Client: This site poses a problem of mixed charge. Acidic and basic side chains lie close together on the target, with greasy and aromatic patches between them, so a binder has to match each charge with its opposite and still bury enough nonpolar surface. The target is an Activator of Hsp90 ATPase 1 family protein from Pseudomonadota, possibly one domain of it, and the binder is an antibody Fv.
Target sequence: MTALYDGLQFKTPLEAQWAAFFDLAGWEWRVNPSPVGDWSPDLRVSFPCGHTECSGSHTLLVSVLPISNVEDFGTHPALSYSYSVPGTKADAGAVFGSSPTVTRWEMAHGAGGGLDDVTYWVENASALWTKAATLVS
Starting design, heavy and light chains: VH: EVQLVESGGGLVQPGGSLRLSCAASGYTFIVGYIHWVRQAPGKGLEWIGGIRVYTGNTIFSPKFKGRFTISADTSKNTAYLQMNSLRAEDTAVYYCARNSGSSRLAYWGQGTLVTVSS VL: DIQMTQSPSSLSASVGDRVTITCRASSSDDDDEYHWYQQKPGKAPKLLIYSASNLASGVPSRFSGSRSGTDFTLTISSLQPEDFATYYCQQEYFFPGSATFGQGTKVEIK

Co-folded model of the target and the binder:
């Protein structure tokens, strides 16, 4: 089932809701980035980073999955790309599920890094997620 | 249908100020960016800056930073370009254009002429 | 800053001709997007090509775009009377979404 957001037809309503969420959060997004080996990401996204060790932003290649528990991401190919994605400028592959709390990637930021999710980077993510749903048709 | 309508252009003296308006309709105004682009007579397109309407965050071409500011009023579905310390070289047609996170200027207004002359 | 150098600055052509316009970015960045616009006198610019090679809605198939490294090409396979206009390339930096236009190419009737 497809959905419309911002004049674009998305493959699923969940992908459209993520695009709307990114707009509300101030992230940049693009659909249908190039494949990475056998993996075809759904989105490329970028968001600001204020750490002096970062270059001003981070970029993720994202698979959107209709999954409501982070443990159910399993061994998804996106998660095999930690700290870099070969042949791209992306910091990591990421999986984005049914809400901002059901997201996962691993990247460097600041003087360190590690496992990450949307709620670390977006204040009031739950409220923005609810509002994003109202912008999809 | 998406529509952008600029207004507020006119004749102004050097050193003066002018505020242009970009009234938007036909889409959800908080979605994406409004950009300002100008074109001096007989010249090419020159990007001034933009605003992400929902967050209020702005970005500017280095050439215009400091003299021009961009804002939006979501209660009026209108973006603004405030121009200060105007000079003769600021004479141009000023367009607003809409972009979302998909990164293209698909929708443009008709433009409004600003003439700066002594 | 990325600079966009567009060539030629003008050209004269006849209806039916194949027209090629080139734009060169001062550096290559895979995250950047590149777009083409058409502008007729007294009118606002119109998006023709986005992301180097995708036709915008309602644009005839005689228009095409391509990218090779830092070189970006707009081609009109068979020029029509309505195609006499000025064409602009635009580089857009993916984040935070800034833009730079080429200086334009005027396509005139021969």
What should I know before we take the substitutions in turn?

Consultant: Everything here, structures and outcomes alike, is computed; no assay stands behind it, and whether any of these designs really binds is unknown. Residues are numbered sequentially along each chain. The starting design is the first reference, and a mutant replaces it only if it is predicted to bind better.

Client: Begin with heavy-chain I30W/R52N/R104F plus light-chain D31E. In CDR-H2, Arg52 forms salt bridges with target Asp23 and Glu28, and its side chain hydrogen-bonds to the backbone of Asp23 and Trp27. The others touch the target only marginally: Ile30 near Leu24 and Lys131, Arg104 near Leu8, and light-chain Asp31 near Arg44 and Lys89. What's the predicted effect on binding to the target?

Consultant: Negative, and by a wide margin, so the starting design remains the reference. The mutant has no reliable modelled pose, so its new contacts can't be described. A likely contributor is R52N: asparagine carries no charge and can't keep the salt bridges to Asp23 and Glu28. The four substitutions come together, though, so the blame can't be assigned.

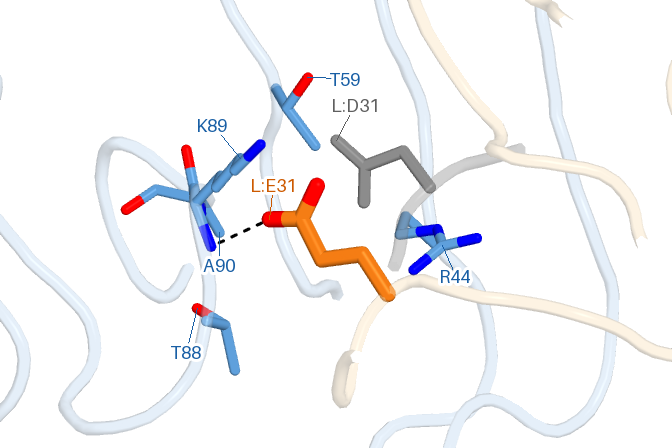
Light-chain D31E beside target residues Arg44, Lys89 and Thr88, with the old side chain in gray, the new one in orange and the target in blue. Only one of the repeated predictions is pictured each time, with dashes for its possible hydrogen bonds; the text goes by what most predictions agree on, which may be fewer bonds.

Client: Next is heavy-chain R98Y/S103E, both in CDR-H3. In the reference, Arg98 forms a salt bridge with target Asp6, and Ser103 hydrogen-bonds to target Arg30. Describe the change in predicted affinity.

Consultant: Predicted affinity falls, and the reference stays. Again the model gives no trustworthy placement for the new side chains. Tyrosine is uncharged, so losing the ionic partner of Asp6 probably hurts. Glutamate at 103 might seem suited to Arg30, but any benefit doesn't rescue the pair, and the two effects aren't separated.

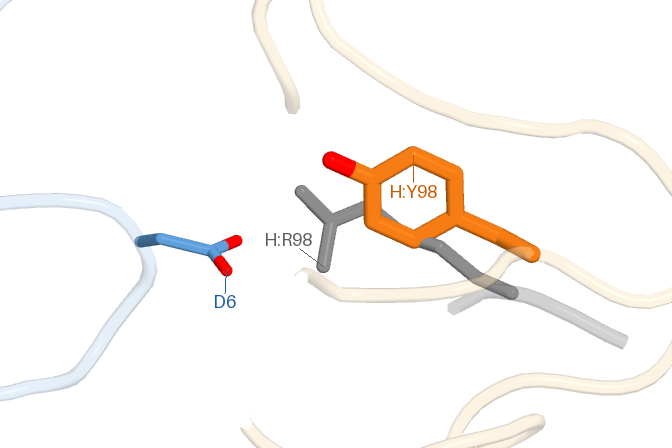
Heavy-chain R98Y at target residue Asp6.

Client: Now a single substitution in CDR-L3, light-chain F95T. Phe95 lies against target Glu28, Ser46, Phe47, Pro48 and Ser57. Classify the predicted effect on binding as increased, decreased or unchanged.

Consultant: Unchanged, or nearly so, and the substitution isn't carried forward. Thr95 gives up the broad phenylalanine contact but gains a hydrogen bond to Ser46. Plausibly, the polar contact offsets the lost nonpolar surface.

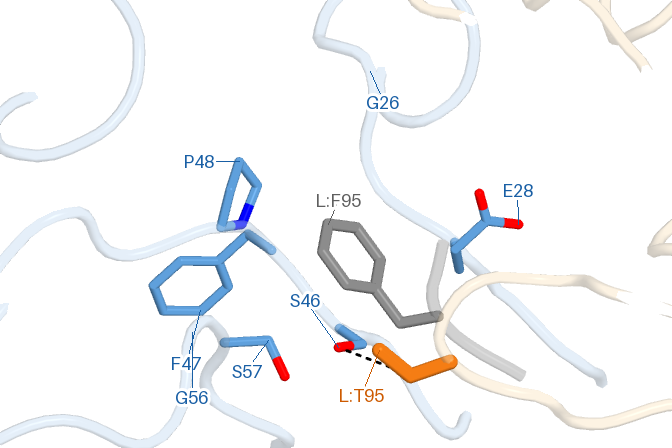
Light-chain F95T among target residues Glu28, Ser46, Phe47, Pro48 and Ser57.

Client: Take heavy-chain G32L/S100Y/G101S/S102Y. Gly32, in CDR-H1, only grazes target Asp23. In CDR-H3, Ser100 hydrogen-bonds to Asp6 and sits against it, Gly101 uses its backbone to hydrogen-bond to Arg30, and Ser102 is just within reach of Arg30. Predict the outcome for complex formation with the target.

Consultant: Complex formation is predicted to be strongly disfavoured, and the reference is unchanged. No dependable pose emerges, so there are no new contacts to report. All four side chains become larger where the loops lie close to the target, so crowding is a reasonable inference, but the model doesn't show which one matters most.

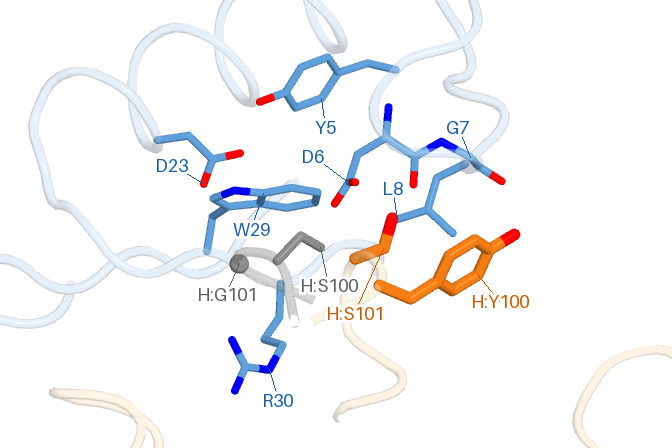
Heavy-chain G101S and S100Y, laid onto the earlier design's pose, near target residues Asp6, Gly7, Trp29 and Arg30.

Client: Back to CDR-L3 for light-chain G97P. Gly97 has only a glancing contact with target Glu28. Is this mutant predicted to be a worse binder than the reference?

Consultant: No, it is predicted to bind better, by a large margin, and it becomes the reference. Pro97 now lies firmly against Glu28. Elsewhere, heavy-chain Gly101 gains a backbone-to-backbone hydrogen bond with Asp6, and light-chain Glu33 now rests against Arg30. One change looks unhelpful: heavy-chain Arg104 comes close to Arg30, which has the same charge. The likely reason for the gain is that proline offers more surface than glycine and is also more rigid.

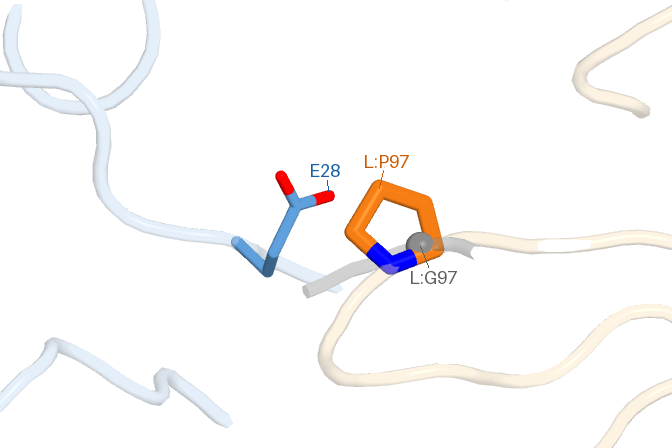
Light-chain G97P at target residue Glu28.

Client: With Pro97 in place, consider heavy-chain Y54R/S100A plus light-chain E33K/F94R. Tyr54, in CDR-H2, covers target Leu24, Leu128 and Lys131. Ser100 now has only slight contact with Asp6. In CDR-L1, Glu33 forms a salt bridge with Arg30, and in CDR-L3, Phe94 nestles among Glu28, Trp29, Arg30, Arg44, Val45 and Ser46. Which direction is binding predicted to move?

Consultant: Sharply downward, so the G97P mutant remains the reference. The new side chains can't be placed with confidence. Three of the four substitutions introduce positive charge near a target lysine or arginine, so repulsion is the likely cause. Their separate shares are unknown, as is that of S100A.

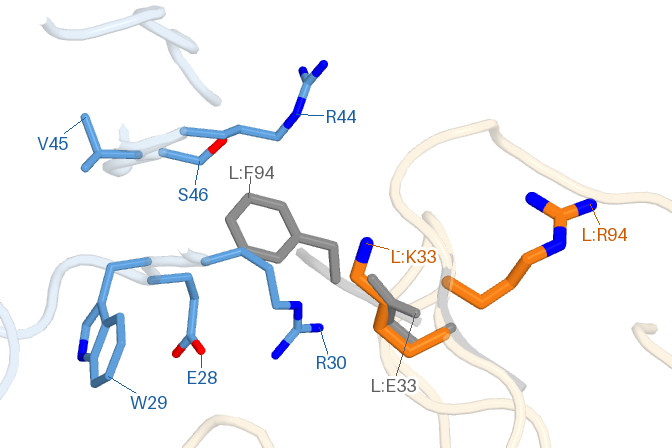
Light-chain F94R and E33K, laid onto the earlier design's pose, near target residues Glu28, Arg30, Arg44 and Val45.

Client: Next is heavy-chain S100V plus light-chain F95Y. Ser100 still has only that slight contact with Asp6, while Phe95 lies against Glu28, Ser46, Phe47, Pro48 and Ser57. What's the predicted effect on binding?

Consultant: Positive, and this double mutant becomes the reference. Val100 now makes contact with target Gly7. Tyr95 keeps Glu28, Ser46 and Ser57 but no longer reaches Phe47 or Pro48. The close approach of heavy-chain Arg104 to Arg30 also disappears. Valine's extra nonpolar surface may help, but the pair is tested together, so neither substitution can claim the gain.

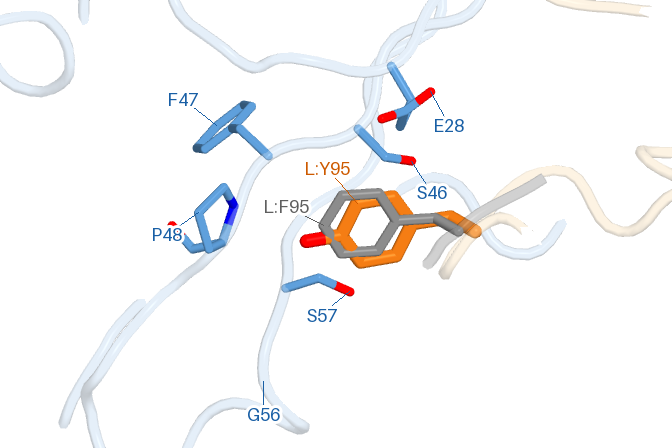
Light-chain F95Y among target residues Glu28, Ser46, Phe47, Pro48 and Ser57.

Client: On that background, try heavy-chain R104Y alone. Arg104, at the far end of CDR-H3, has only a faint contact with target Leu8. Describe the change in predicted affinity.

Consultant: Predicted affinity holds steady, and the reference keeps Arg104. Tyr104 makes no lasting contact with the target. A residue that contributes little can probably be exchanged at little cost.

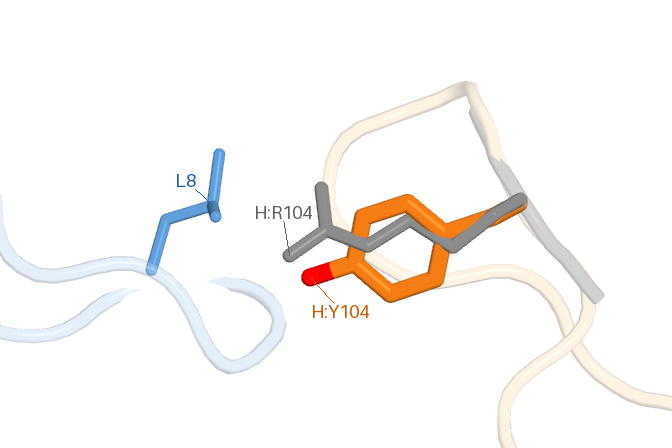
Heavy-chain R104Y near target residue Leu8.

Client: Heavy-chain Y54H returns to CDR-H2, where Tyr54 covers Leu24, Leu128 and Lys131. Classify its predicted effect on binding as increased, decreased or unchanged.

Consultant: Decreased, by a large margin, and Tyr54 stays in the reference. The His54 side chain hydrogen-bonds to the backbone of Leu24 and still touches that residue, but contact with Leu128 and Lys131 is gone. Heavy-chain Val100 also loses its contact with Gly7. Histidine is smaller than tyrosine, so it probably covers too little of this surface, and the new hydrogen bond doesn't make up the difference.

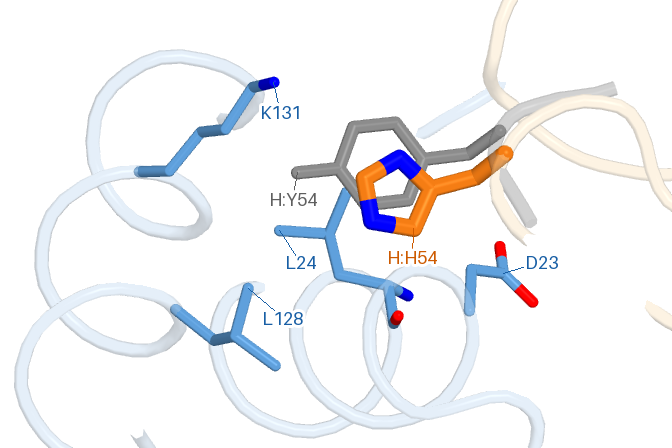
Heavy-chain Y54H near target residues Leu24, Leu128 and Lys131.

Client: The same position again, now with a purely nonpolar side chain: heavy-chain Y54L. The tyrosine contacts are as before. Predict the outcome for complex formation.

Consultant: Complex formation is predicted to be strongly disfavoured, and the reference stands. Leu54 keeps Leu24 but, like histidine, loses Leu128 and Lys131. Heavy-chain Ser102 also loses its contact with Trp29. Leucine is greasy enough for the two target leucines, so the likely shortfall is again size.

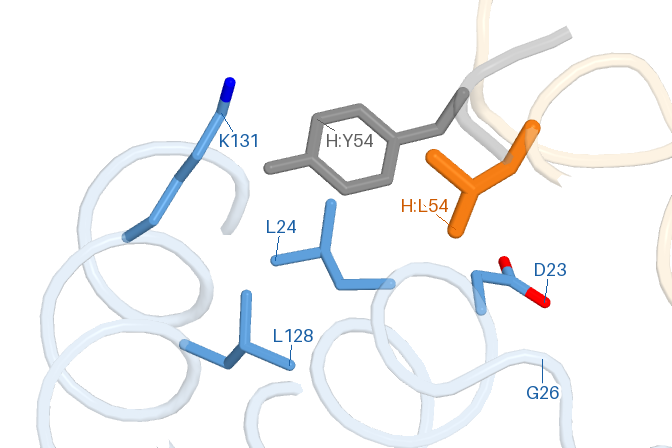
Heavy-chain Y54L near target residues Leu24, Leu128 and Lys131.

Client: Now a group: heavy-chain S102G/R104Y plus light-chain E92D/Y93V. In the reference, Ser102 hydrogen-bonds through its backbone to Asp6 and Arg30, while its side chain hydrogen-bonds to the backbone of Trp29 and touches that residue. Arg104 barely meets Leu8, light-chain Glu92 forms a salt bridge with Arg30, and Tyr93 has no steady contact. Is this mutant predicted to be a worse binder than the reference?

Consultant: No, it is predicted to bind better, and all four substitutions enter the reference. Gly102 keeps only the backbone hydrogen bond to Arg30. Asp92 preserves the salt bridge with Arg30, as expected when one acid replaces another. Tyr104 and Val93 touch the target only lightly, at Leu8 and Arg30. Away from the changes, heavy-chain Ile30 now lies against Leu135. These contacts don't clearly explain the gain. R104Y alone is neutral in the previous background, so it is an unlikely sole cause, but the other three aren't separated.

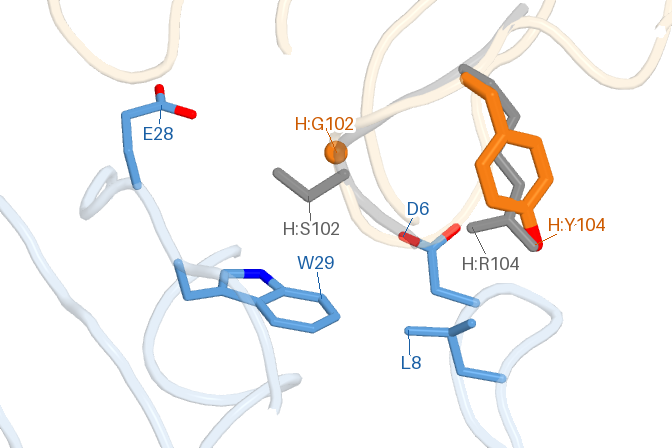
Heavy-chain S102G and R104Y near target residues Asp6, Leu8 and Trp29.

Client: Light-chain E33Q/Y95P comes next. Glu33 now has only a slight contact with Arg30, and Tyr95 lies against Glu28, Ser46 and Ser57. Which direction is binding predicted to move?

Consultant: Downward, so the reference is retained. Gln33 has no steady contact, and Pro95 touches only Ser46. Light-chain Phe94 gains a backbone hydrogen bond to Arg44 but loses Val45, and heavy-chain Tyr54 loses Leu128. Proline's smaller side chain probably covers less of the surface than tyrosine, though the loss of Glu33's negative charge may also count.

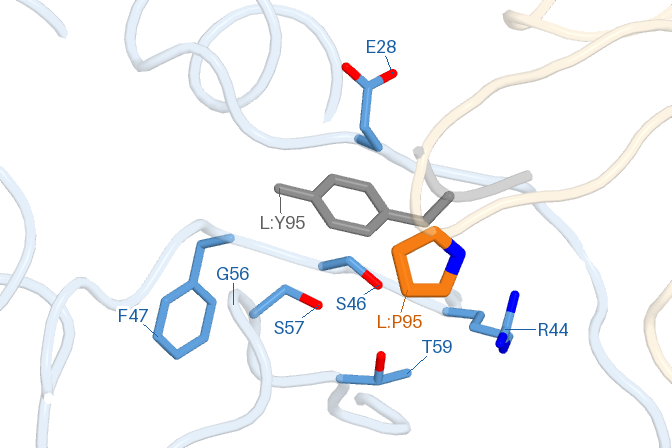
Light-chain Y95P near target residues Glu28, Ser46 and Ser57.

Client: Then light-chain D29T/D92G. Asp29, in CDR-L1, forms a salt bridge with target Lys89, and Asp92 forms one with Arg30. What's the predicted effect on binding?

Consultant: Negative, and strongly so; both aspartates stay in the reference. Thr29 barely reaches Lys89, and Gly92 has no steady contact. Heavy-chain Gly102 loses its backbone hydrogen bond to Arg30, and Ser103 loses its contact with the same residue. The probable reason is the removal of two negative charges that face basic residues, though the model can't say which loss costs more.

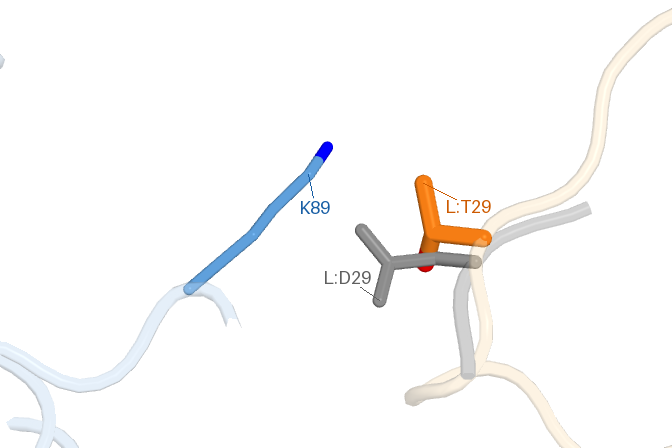
Light-chain D29T at target residue Lys89.

Client: Consider heavy-chain T28S. Thr28, in CDR-H1, sits at the edge of the interface with a faint contact to Leu135. Describe the change in predicted affinity.

Consultant: Predicted affinity holds steady, and Thr28 stays. Ser28 has the same faint contact with Leu135. The two residues are both small and polar, so a minor effect at the edge is unsurprising.

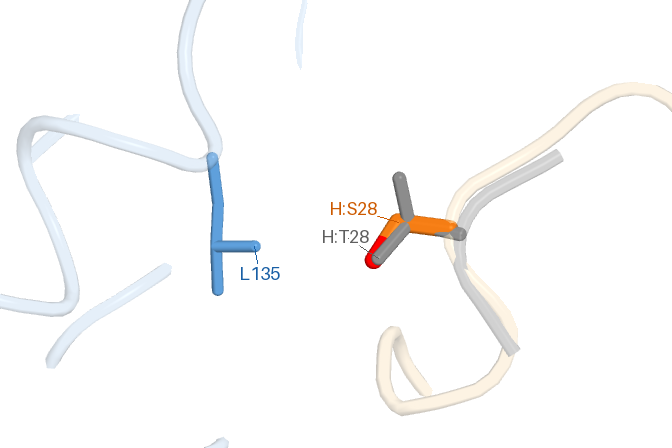
Heavy-chain T28S near target residue Leu135.

Client: Which design is the overall best, then?

Consultant: It is the S102G/R104Y plus E92D/Y93V mutant, which also carries heavy-chain S100V and light-chain F95Y and G97P. It is predicted to bind far better than the starting design, and its interface is modelled with confidence.
Final design, heavy and light chains: VH: EVQLVESGGGLVQPGGSLRLSCAASGYTFIVGYIHWVRQAPGKGLEWIGGIRVYTGNTIFSPKFKGRFTISADTSKNTAYLQMNSLRAEDTAVYYCARNVGGSYLAYWGQGTLVTVSS VL: DIQMTQSPSSLSASVGDRVTITCRASSSDDDDEYHWYQQKPGKAPKLLIYSASNLASGVPSRFSGSRSGTDFTLTISSLQPEDFATYYCQQDVFYPPSATFGQGTKVEIK

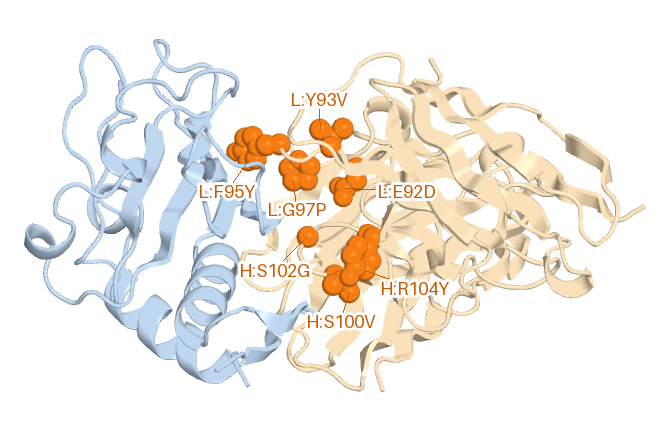
The whole final complex, with the target in pale blue, the binder in pale orange and the side chains that differ from the start as orange spheres.

Client: What does this target want from a binder?

Consultant: The predictions favor a large side chain at heavy-chain 54, with tyrosine the best tried, to cover Leu24, Leu128 and Lys131. Histidine and leucine each fail there on their own. They also favor proline at light-chain 97, the clearest gain from a single substitution.

Charge matching comes next, with less certainty because the evidence is from combinations. Arginines at heavy-chain 52 and 98 suit Asp23, Glu28 and Asp6. Acids at light-chain 29 and 92 suit Lys89 and Arg30, and at 92 either glutamate or aspartate keeps the salt bridge. Phe94 of the light chain makes broad contact in the final model, but its replacement is tested only within a failed group.

Some positions are forgiving. Light-chain 95 accepts threonine at no predicted cost and tyrosine within an improved pair, while proline appears in a weaker one. Heavy-chain 28 accepts serine, and 104 accepts tyrosine. At heavy-chain 100, valine belongs to an improved pair, whereas tyrosine and alanine appear only in failed groups.

What the predictions advise against is adding positive charge beside Arg30, Arg44 or Lys131, stripping away the acids that face Arg30 and Lys89, and, more tentatively, enlarging several residues of the heavy-chain loops at once.